The target is a phage head-tail adaptor, a protein that helps join a bacteriophage's capsid to its tail. The site is a stretch of exposed beta strands and nearby loops.

Target sequence: MTERIQFVSYESDVINGVPIDGVKVDHGTVWAEVPKITIREATDPQTKLGTRKDTPTFLVRYLAAVNVQPEWRIIWRGVEYEITGMDPDYERRDLTTITARKRGGTNGS

The starting design is a 90-residue minibinder: DEEEEEEFLEILEEILNRFYRIILRAIRRGDRNVRLTTPFRLQDRTVYIVMSYRENGRVRGRAFVEREDGRIDEYALRPRDGRMRARRLN

In silico complex, binder last:
Amino acid sequence: MTERIQFVSYESDVINGVPIDGVKVDHGTVWAEVPKITIREATDPQTKLGTRKDTPTFLVRYLAAVNVQPEWRIIWRGVEYEITGMDPDYERRDLTTITARKRGGTNGS
Amino acid sequence: DEEEEEEFLEILEEILNRFYRIILRAIRRGDRNVRLTTPFRLQDRTVYIVMSYRENGRVRGRAFVEREDGRIDEYALRPRDGRMRARRLN
């Protein structure tokens, strides 16, 4: 695994009448593999496990992802992504596959 | 105005205690390291908070309070008697 990813979550609140526009909670970083798609795989309409710039797939160790929640977000190479799916391998308990989508290019607070 | 400063700090510490509880919930969930950051407006100031917990440590933090004239007050944030307290550093 050659990539680092960071998990974050956001909370909002109103405390004693004061609006808090977003509390960013950093849950730390983990090692990940980000599979790249080949030119051939990129043109195959049935390929859904390839990595695109706006819809990456992250492979992380099972134990590194056991506490990750579906509403958390991933920061990878300075870009923020929404988690769109999680597929832990409960049988082998080696890897968890996380699918994600790049946010619309603005702050996602 | 001394009364305004006391009111500001009272509200600030109430907010810090809500953030403290967020971190404590994360620790109970099993997070080994957690770091919380947030900016917000309180009265006429912009407040930036960083609070964190590392495994086997206590919750710690800093607050940076930017006044309207651009001056920045810095506070150390430490738990004391089950509550988060702010102590001015400058």
């Amino acid at each position: 695994m050659t990539e680092r990813i960071q998990f974050v979550s956001y909370e909002s609140d109103v405390i004693n009448g004061v609006p808090i526009d977003g509390v960013k909670v950093d849950h730390g970083t983990v090692w990940a593999e980000v599979p790249k798609i080949t030119i051939r795989e990129a043109t195959d309409p049935q390929t859904k496990l390839g990595t695109r710039k706006d819809t990456p797939t992250f492979l992380v160790r099972y134990l590194a992802a056991v506490n990750v929640q579906p509403e958390w977000r991933i920061i990878w190479r300075g870009v923020e992504y929404e988690i769109t799916g999680m597929d832990p391998d409960y049988e082998r308990r080696d890897l968890t596959t996380i699918t994600a989508r790049k946010r619309g290019g603005t702050n996602g607070s | 105005d001394e009364e305004e400063e006391e009111e500001f700090l009272e509200i600030l510490e109430e907010i810090l205690n809500r953030f403290y509880r967020i971190i404590l919930r994360a620790i109970r969930r099993g997070d080994r390291n957690v770091r919380l950051t947030t900016p917000f407006r309180l009265q006429d100031r912009t407040v930036y908070i960083v609070m964190s917990y590392r495994e086997n440590g206590r919750v710690r933090g800093r607050a940076f309070v930017e006044r309207e004239d651009g001056r920045i007050d810095e506070y150390a944030l430490r738990p004391r008697d089950g509550r988060m307290r702010a102590r001015r550093l400058n």

The target offers a hydrophobic patch (I15, V18, I20, V23 and V25) bordered by the acidic E11 and D13 and the polar N16 and H27. The binder covers it with its first helix and first strand, and that strand pairs with the backbone of target K24 and D26. All structures here are computer models, and the effects on binding are predicted from them rather than measured.

Each mutant is made from the best design so far, called the parent, and compared with it.

## Mutant 1: R29->V

With R29->V, the design is expected to be a weaker binder. R29, at the end of the first helix, only grazes target H27, N67 and W72. The mutant has no reliable bound model, but a short, greasy side chain may suit this largely polar rim poorly.

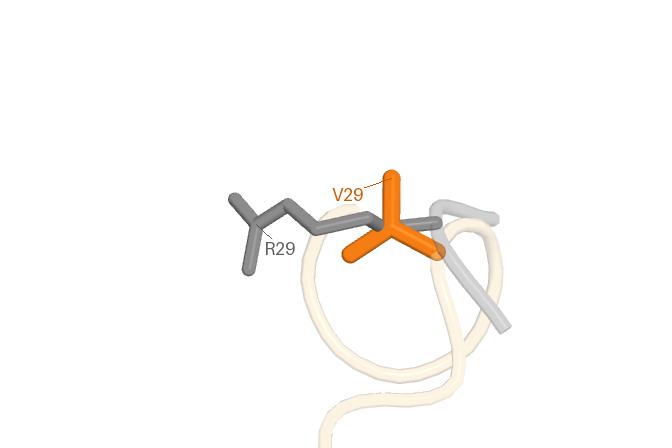
R29->V, with the parent overlaid on the mutant's pose, the old side chain gray and the new one orange; target residues, blue in close-ups, are too distant to appear here. The close-ups each come from a single predicted structure, whose polar contacts are dashed; some don't hold up in repeat predictions, and the text doesn't count them.

## Mutant 2: T37->Q

T37->Q, in the first strand, is expected to give a much weaker binder. T37 hydrogen bonds to target K24, backbone to backbone. Glutamine has the same backbone atoms, yet the mutant's placement is uncertain. Threonine's beta-branched side chain favors strands and may help hold the pairing geometry.

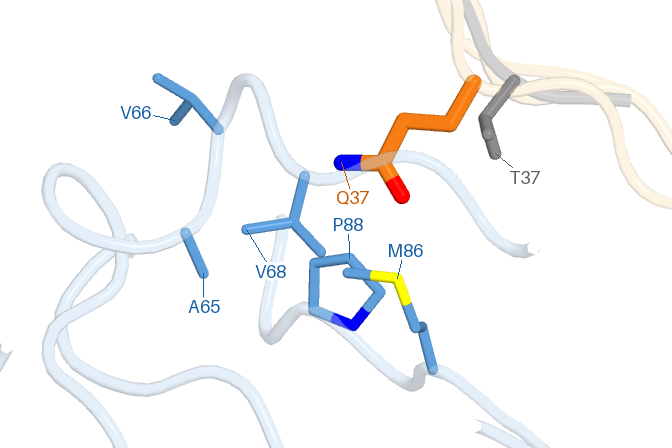
T37->Q, with the parent overlaid on the mutant's pose, beside target A65, V66, V68, M86 and P88.

## Mutant 3: L36->W

The expected result of L36->W is a far weaker binder. From the pairing strand, leucine rests against target V23 and V25. Tryptophan is also hydrophobic, but its double ring is probably too large for the space, and no convincing complex emerges.

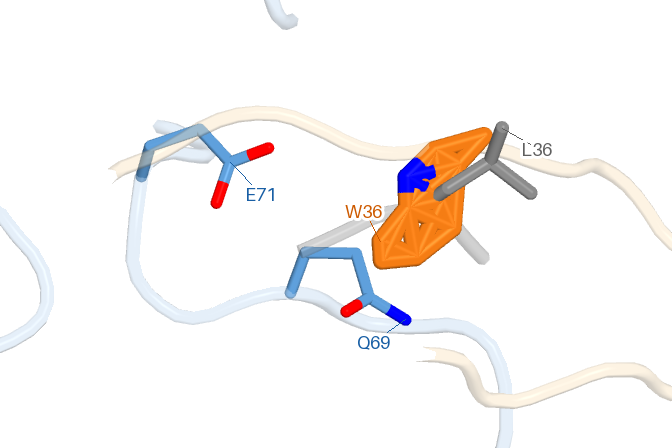
L36->W, with the parent overlaid on the mutant's pose, beside target Q69 and E71.

## Mutant 4: V34->R

The V34->R mutant is expected to be a much weaker binder. V34 only brushes target V25 and D26, so lost contact hardly explains why the binding mode becomes uncertain. Valine may support the first strand in a way a long, charged residue cannot.

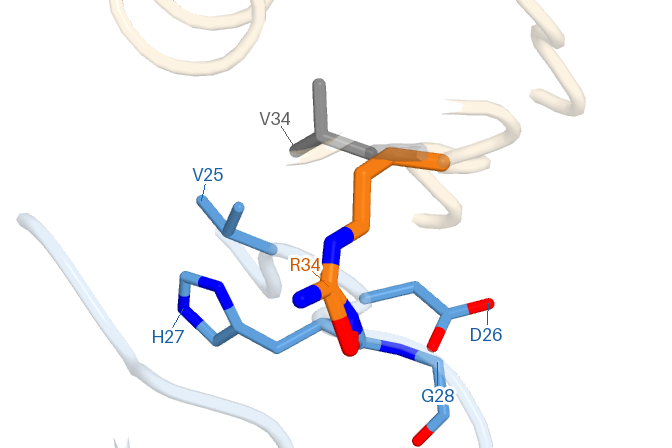
V34->R with target V25, D26, H27 and G28.

## Mutant 5: I15->V

Trimming the first helix with I15->V is expected to make a weaker binder. Binder I15 sits against the target's own I15 and V18. Valine, one carbon smaller, may fill that space less well, though its contacts cannot be assigned reliably.

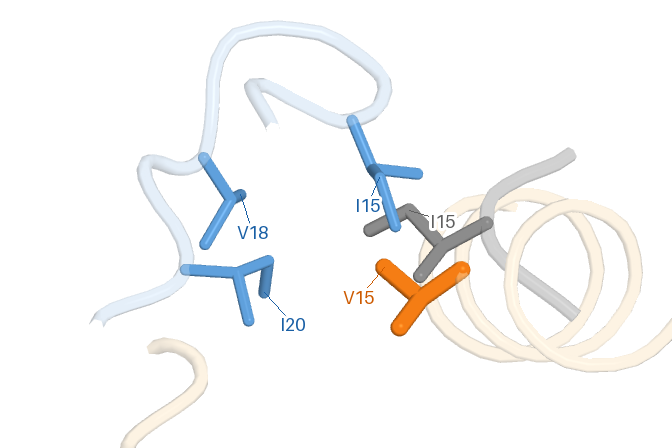
Binder I15->V with target I15, V18 and I20.

## Mutant 6: R18->A and L36->F

Together, R18->A and L36->F are expected to yield a weaker binder. In the parent's helix, R18 forms a salt bridge with target D13 and leans on target I15, while L36 on the strand meets target V23 and V25. Alanine removes the charge and phenylalanine adds bulk. Either could be responsible, and the mutant's model is too uncertain to help.

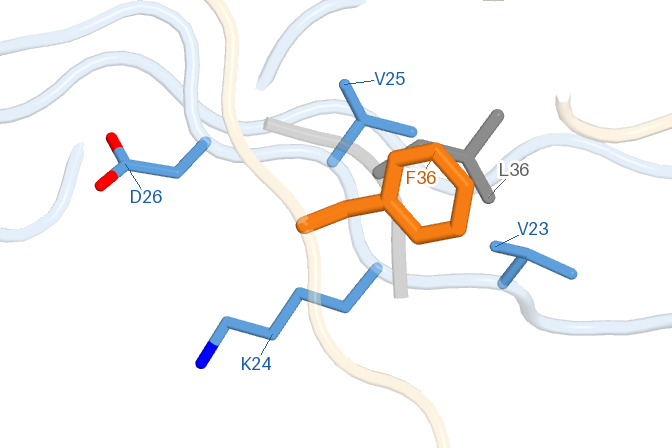
L36->F with target V23, K24, V25 and D26.

## Mutant 7: I27->V

A weaker binder is expected from I27->V. This helix residue has no consistent contact with the target, and the mutant has no dependable bound model. The contacts do not explain the result, which may reflect the binder's own packing.

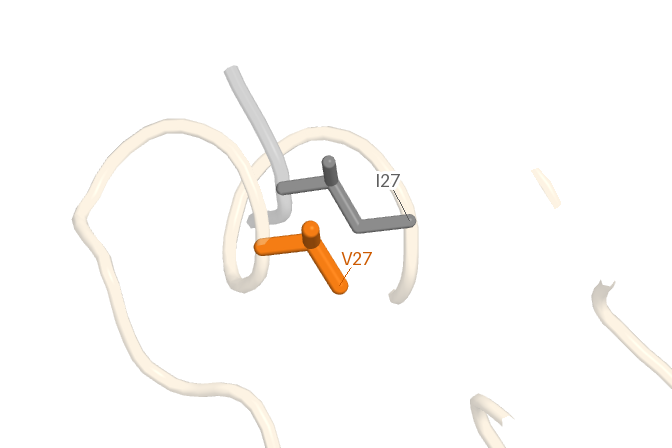
I27->V, with no target residue near enough to show.

## Mutant 8: I11->Y and R25->Y

Carrying I11->Y and R25->Y in its first helix, this mutant is expected to be a far weaker binder. I11 lightly touches target N16 and V18, and R25 forms a salt bridge with target E11. Where the tyrosines would sit is unclear. The lost charge pair, the added bulk at position 11, or both may be the cause.

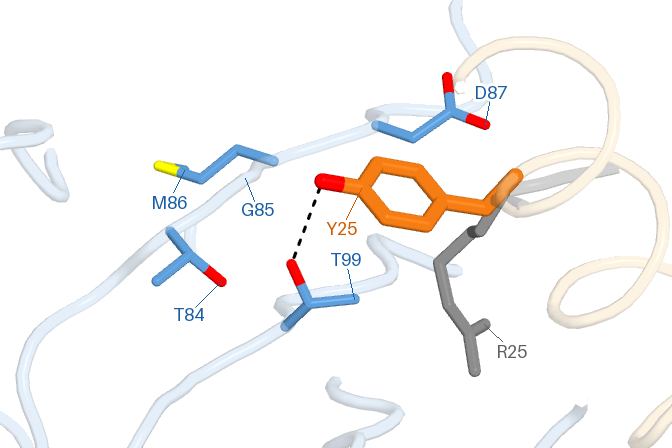
R25->Y, with the parent overlaid on the mutant's pose, beside target T84, G85, M86, D87 and T99.

## Mutant 9: F40->V

F40->V is expected to produce a weaker binder. F40 reaches from the first strand to lie against target I20. Valine probably covers less of that hydrophobic side chain, although the mutant cannot be placed with confidence.

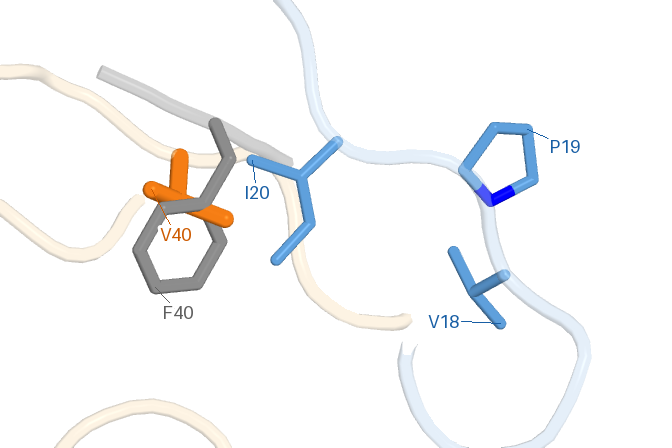
F40->V with target V18, P19 and I20.

## Mutant 10: R29->Q

The R29->Q mutant is expected to be a stronger binder and becomes the parent. At the helix end, arginine's glancing contacts with target H27, N67 and W72 give way to light ones with N67 and Q69. A neutral amide may suit those two target amides, and glutamine favors helices more than valine does, but such faint contacts offer only a partial explanation.

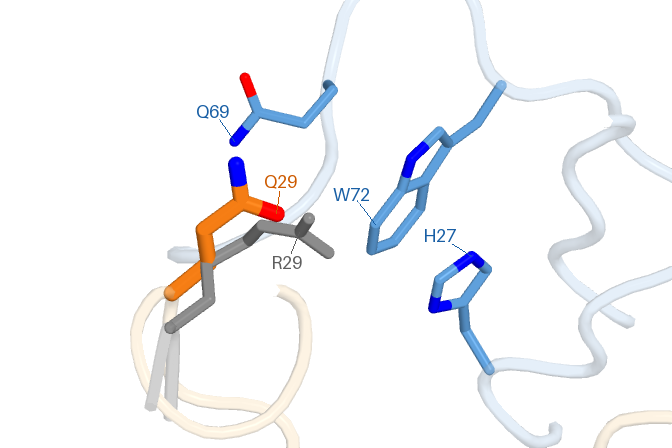
R29->Q with target H27, Q69 and W72.

## Mutant 11: I15->L

I15->L is expected to make a much weaker binder. In this parent, binder I15 nestles among target I15, V18 and I20, whereas the leucine version finds no clear binding mode. The two side chains are the same size but branch differently, suggesting that shape matters here as well as hydrophobicity.

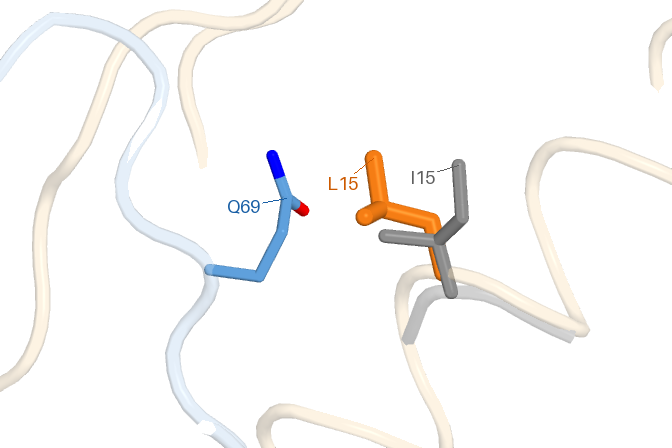
Binder I15->L, with the parent overlaid on the mutant's pose, beside target Q69.

## Mutant 12: F19->A and L42->V

Combining F19->A with L42->V is expected to give a far weaker binder. F19 on the helix presses against target I20 and V23, while L42 on the strand only skims target V18. The mutant's interface is unresolved. Losing the ring could leave a hydrophobic gap, but neither mutation is tested alone.

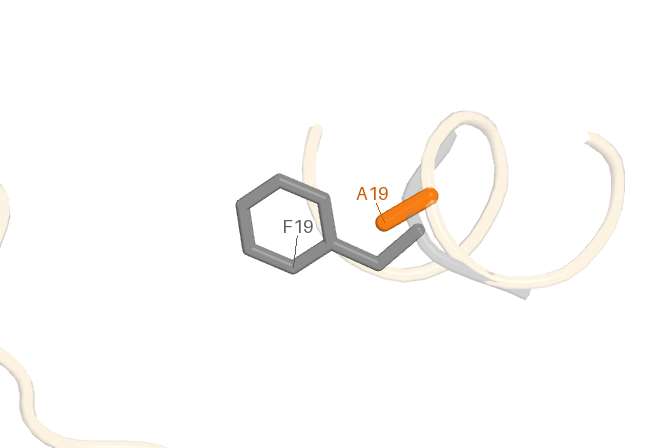
F19->A, with the parent overlaid on the mutant's pose and no target residue near enough to show.

## Mutant 13: I15->V and N33->S

A much weaker binder is expected when I15->V is paired with N33->S. Binder I15 contacts target I15, V18 and I20, and N33, early in the strand, just reaches target D26 and H27. No trustworthy complex results. Valine was already unfavorable in the earlier parent, but the changed background leaves serine's share uncertain.

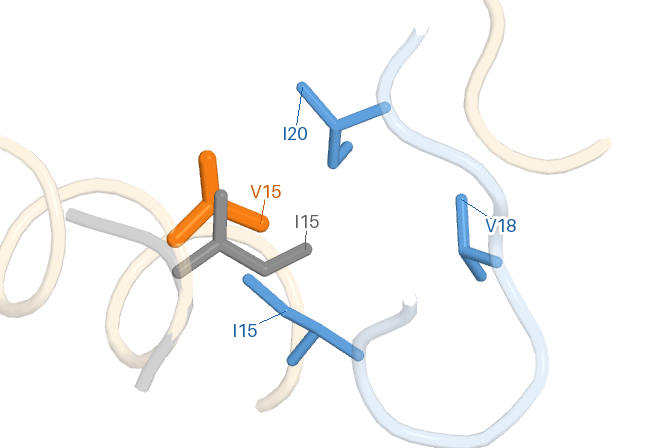
Binder I15->V in the double mutant, with target I15, V18 and I20.

## Mutant 14: R35->K

With R35->K, the design is expected to be a stronger binder, so the mutation joins R29->Q in the parent. Both arginine and lysine make the strand's backbone hydrogen bond to target D26, and both are positively charged. This unchanged contact does not explain the gain.

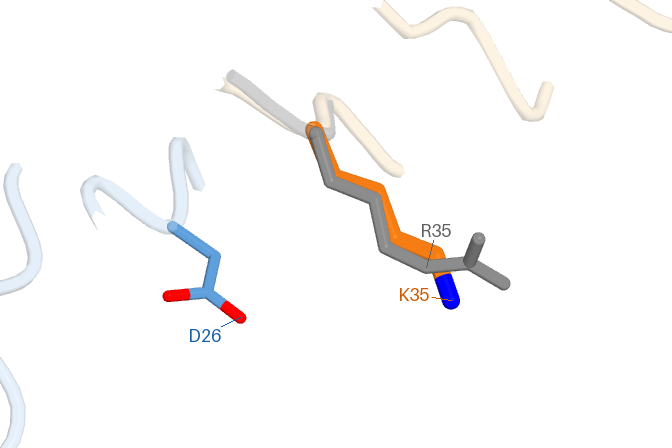
R35->K with target D26.

## Mutant 15: E14->Q

E14->Q is expected to leave the binder about as strong as its parent, and is not kept. Either side chain hydrogen bonds from the helix to target N16. That bond appears to need a polar group but not a negative charge.

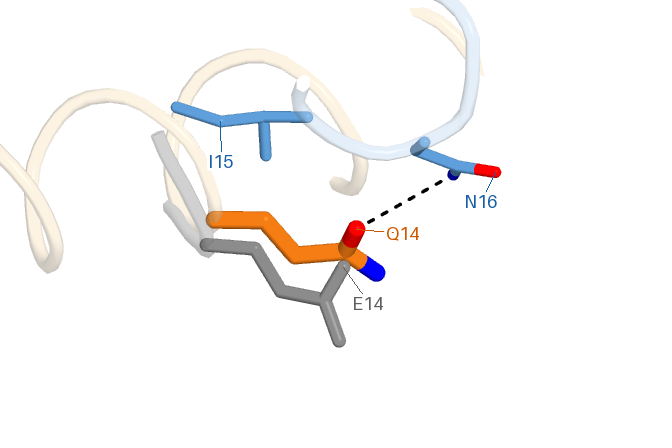
E14->Q with target I15 and N16.

## Mutant 16: D31->N

The D31->N mutant is expected to be a much weaker binder. In the loop between helix and strand, D31 hydrogen bonds to target H27 and N67 and rests against H27. Asparagine keeps the H27 contacts but loses the bond to N67, while binder E14 gains a contact with target I15. The lost bond may matter in this parent, though it need not explain the whole drop.

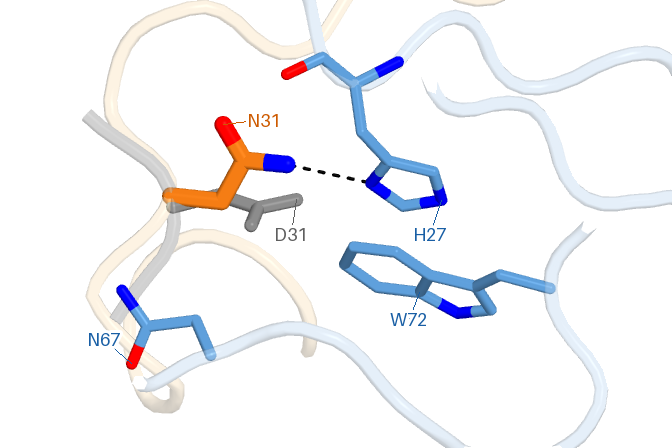
D31->N with target H27, N67 and W72.

## Mutant 17: D31->N and T38->A

Together, D31->N and T38->A are expected to make a stronger binder, and both pass into the parent. Of the aspartate's contacts, N31 retains only the hydrogen bond to target H27. On the strand, A38 sits against target V23, as threonine did.

Only T38->A separates this design from mutant 16, so alanine makes the difference when N31 is present. A small, nonpolar side chain may let the strand settle better against the valine, but the contacts do not show why the swing is so large. T38->A is not tested alone.

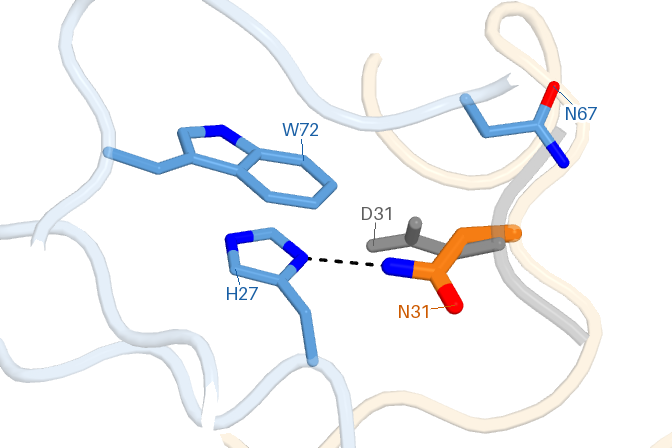
D31->N in the double mutant, with target H27, N67 and W72.

## Mutant 18: V34->E

V34->E is expected to yield a far weaker binder. V34 still only brushes target V25 and D26, and the mutant has no well-defined position on the target. Since both arginine and glutamate fare badly, losing a compact, hydrophobic strand residue is a likelier cause than the sign of the charge.

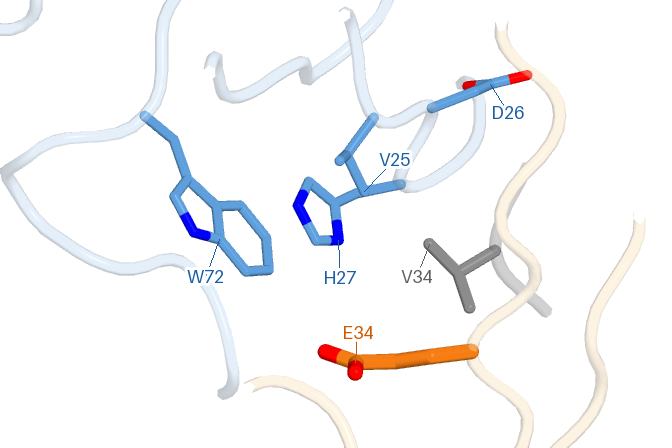
V34->E with target V25, D26, H27 and W72.

## The resulting design

The best design is mutant 17, carrying R29->Q, D31->N, R35->K and T38->A. It is expected to be a much stronger binder than the starting design, and its interface is modelled with confidence.

Final sequence: DEEEEEEFLEILEEILNRFYRIILRAIRQGNRNVKLTAPFRLQDRTVYIVMSYRENGRVRGRAFVEREDGRIDEYALRPRDGRMRARRLN

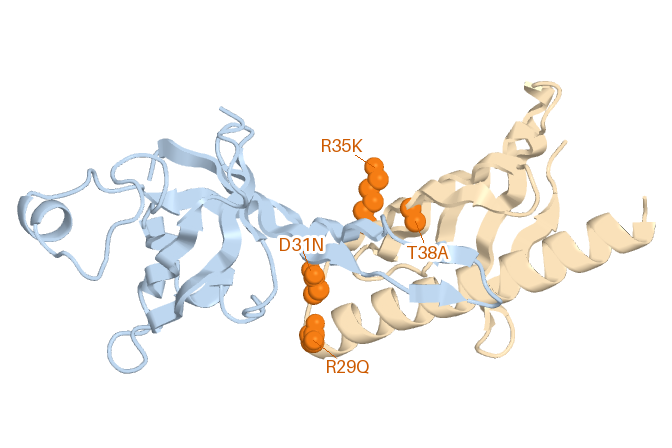
The final complex, with the target pale blue, the binder pale orange and side chains that differ from the start as orange spheres.

## What this target wants

The predictions favor closely fitted hydrophobic side chains over the target's patch. Binder I15 meets target I15, V18 and I20; F19 covers target I20 and V23; L36 lies on target V23 and V25; and F40 rests on target I20. The evidence is clearest for isoleucine at 15, leucine at 36 and phenylalanine at 40, each tested by single mutation.

They also favor a well-supported pairing strand, with binder K35 and T37 bonded to the backbone of target D26 and K24. Valine suits position 34, and alanine suits 38 when asparagine occupies 31.

Around the rim, the preferred side chains are polar. Binder R18 and R25 form salt bridges with target D13 and E11, though neither is tested alone. Glutamate or glutamine at 14 serves target N16. Binder Q29 touches target Q69, the G30 backbone bonds to target N67, and N31 bonds to target H27.

The predictions argue against shrinking binder I15 or F40, moving the branch at 15, putting a bulky ring at 36 or a charge at 34, and using glutamine at 37 or valine at 27 or 29. They also disfavor D31->N alone, even though it belongs to the best design when paired with T38->A.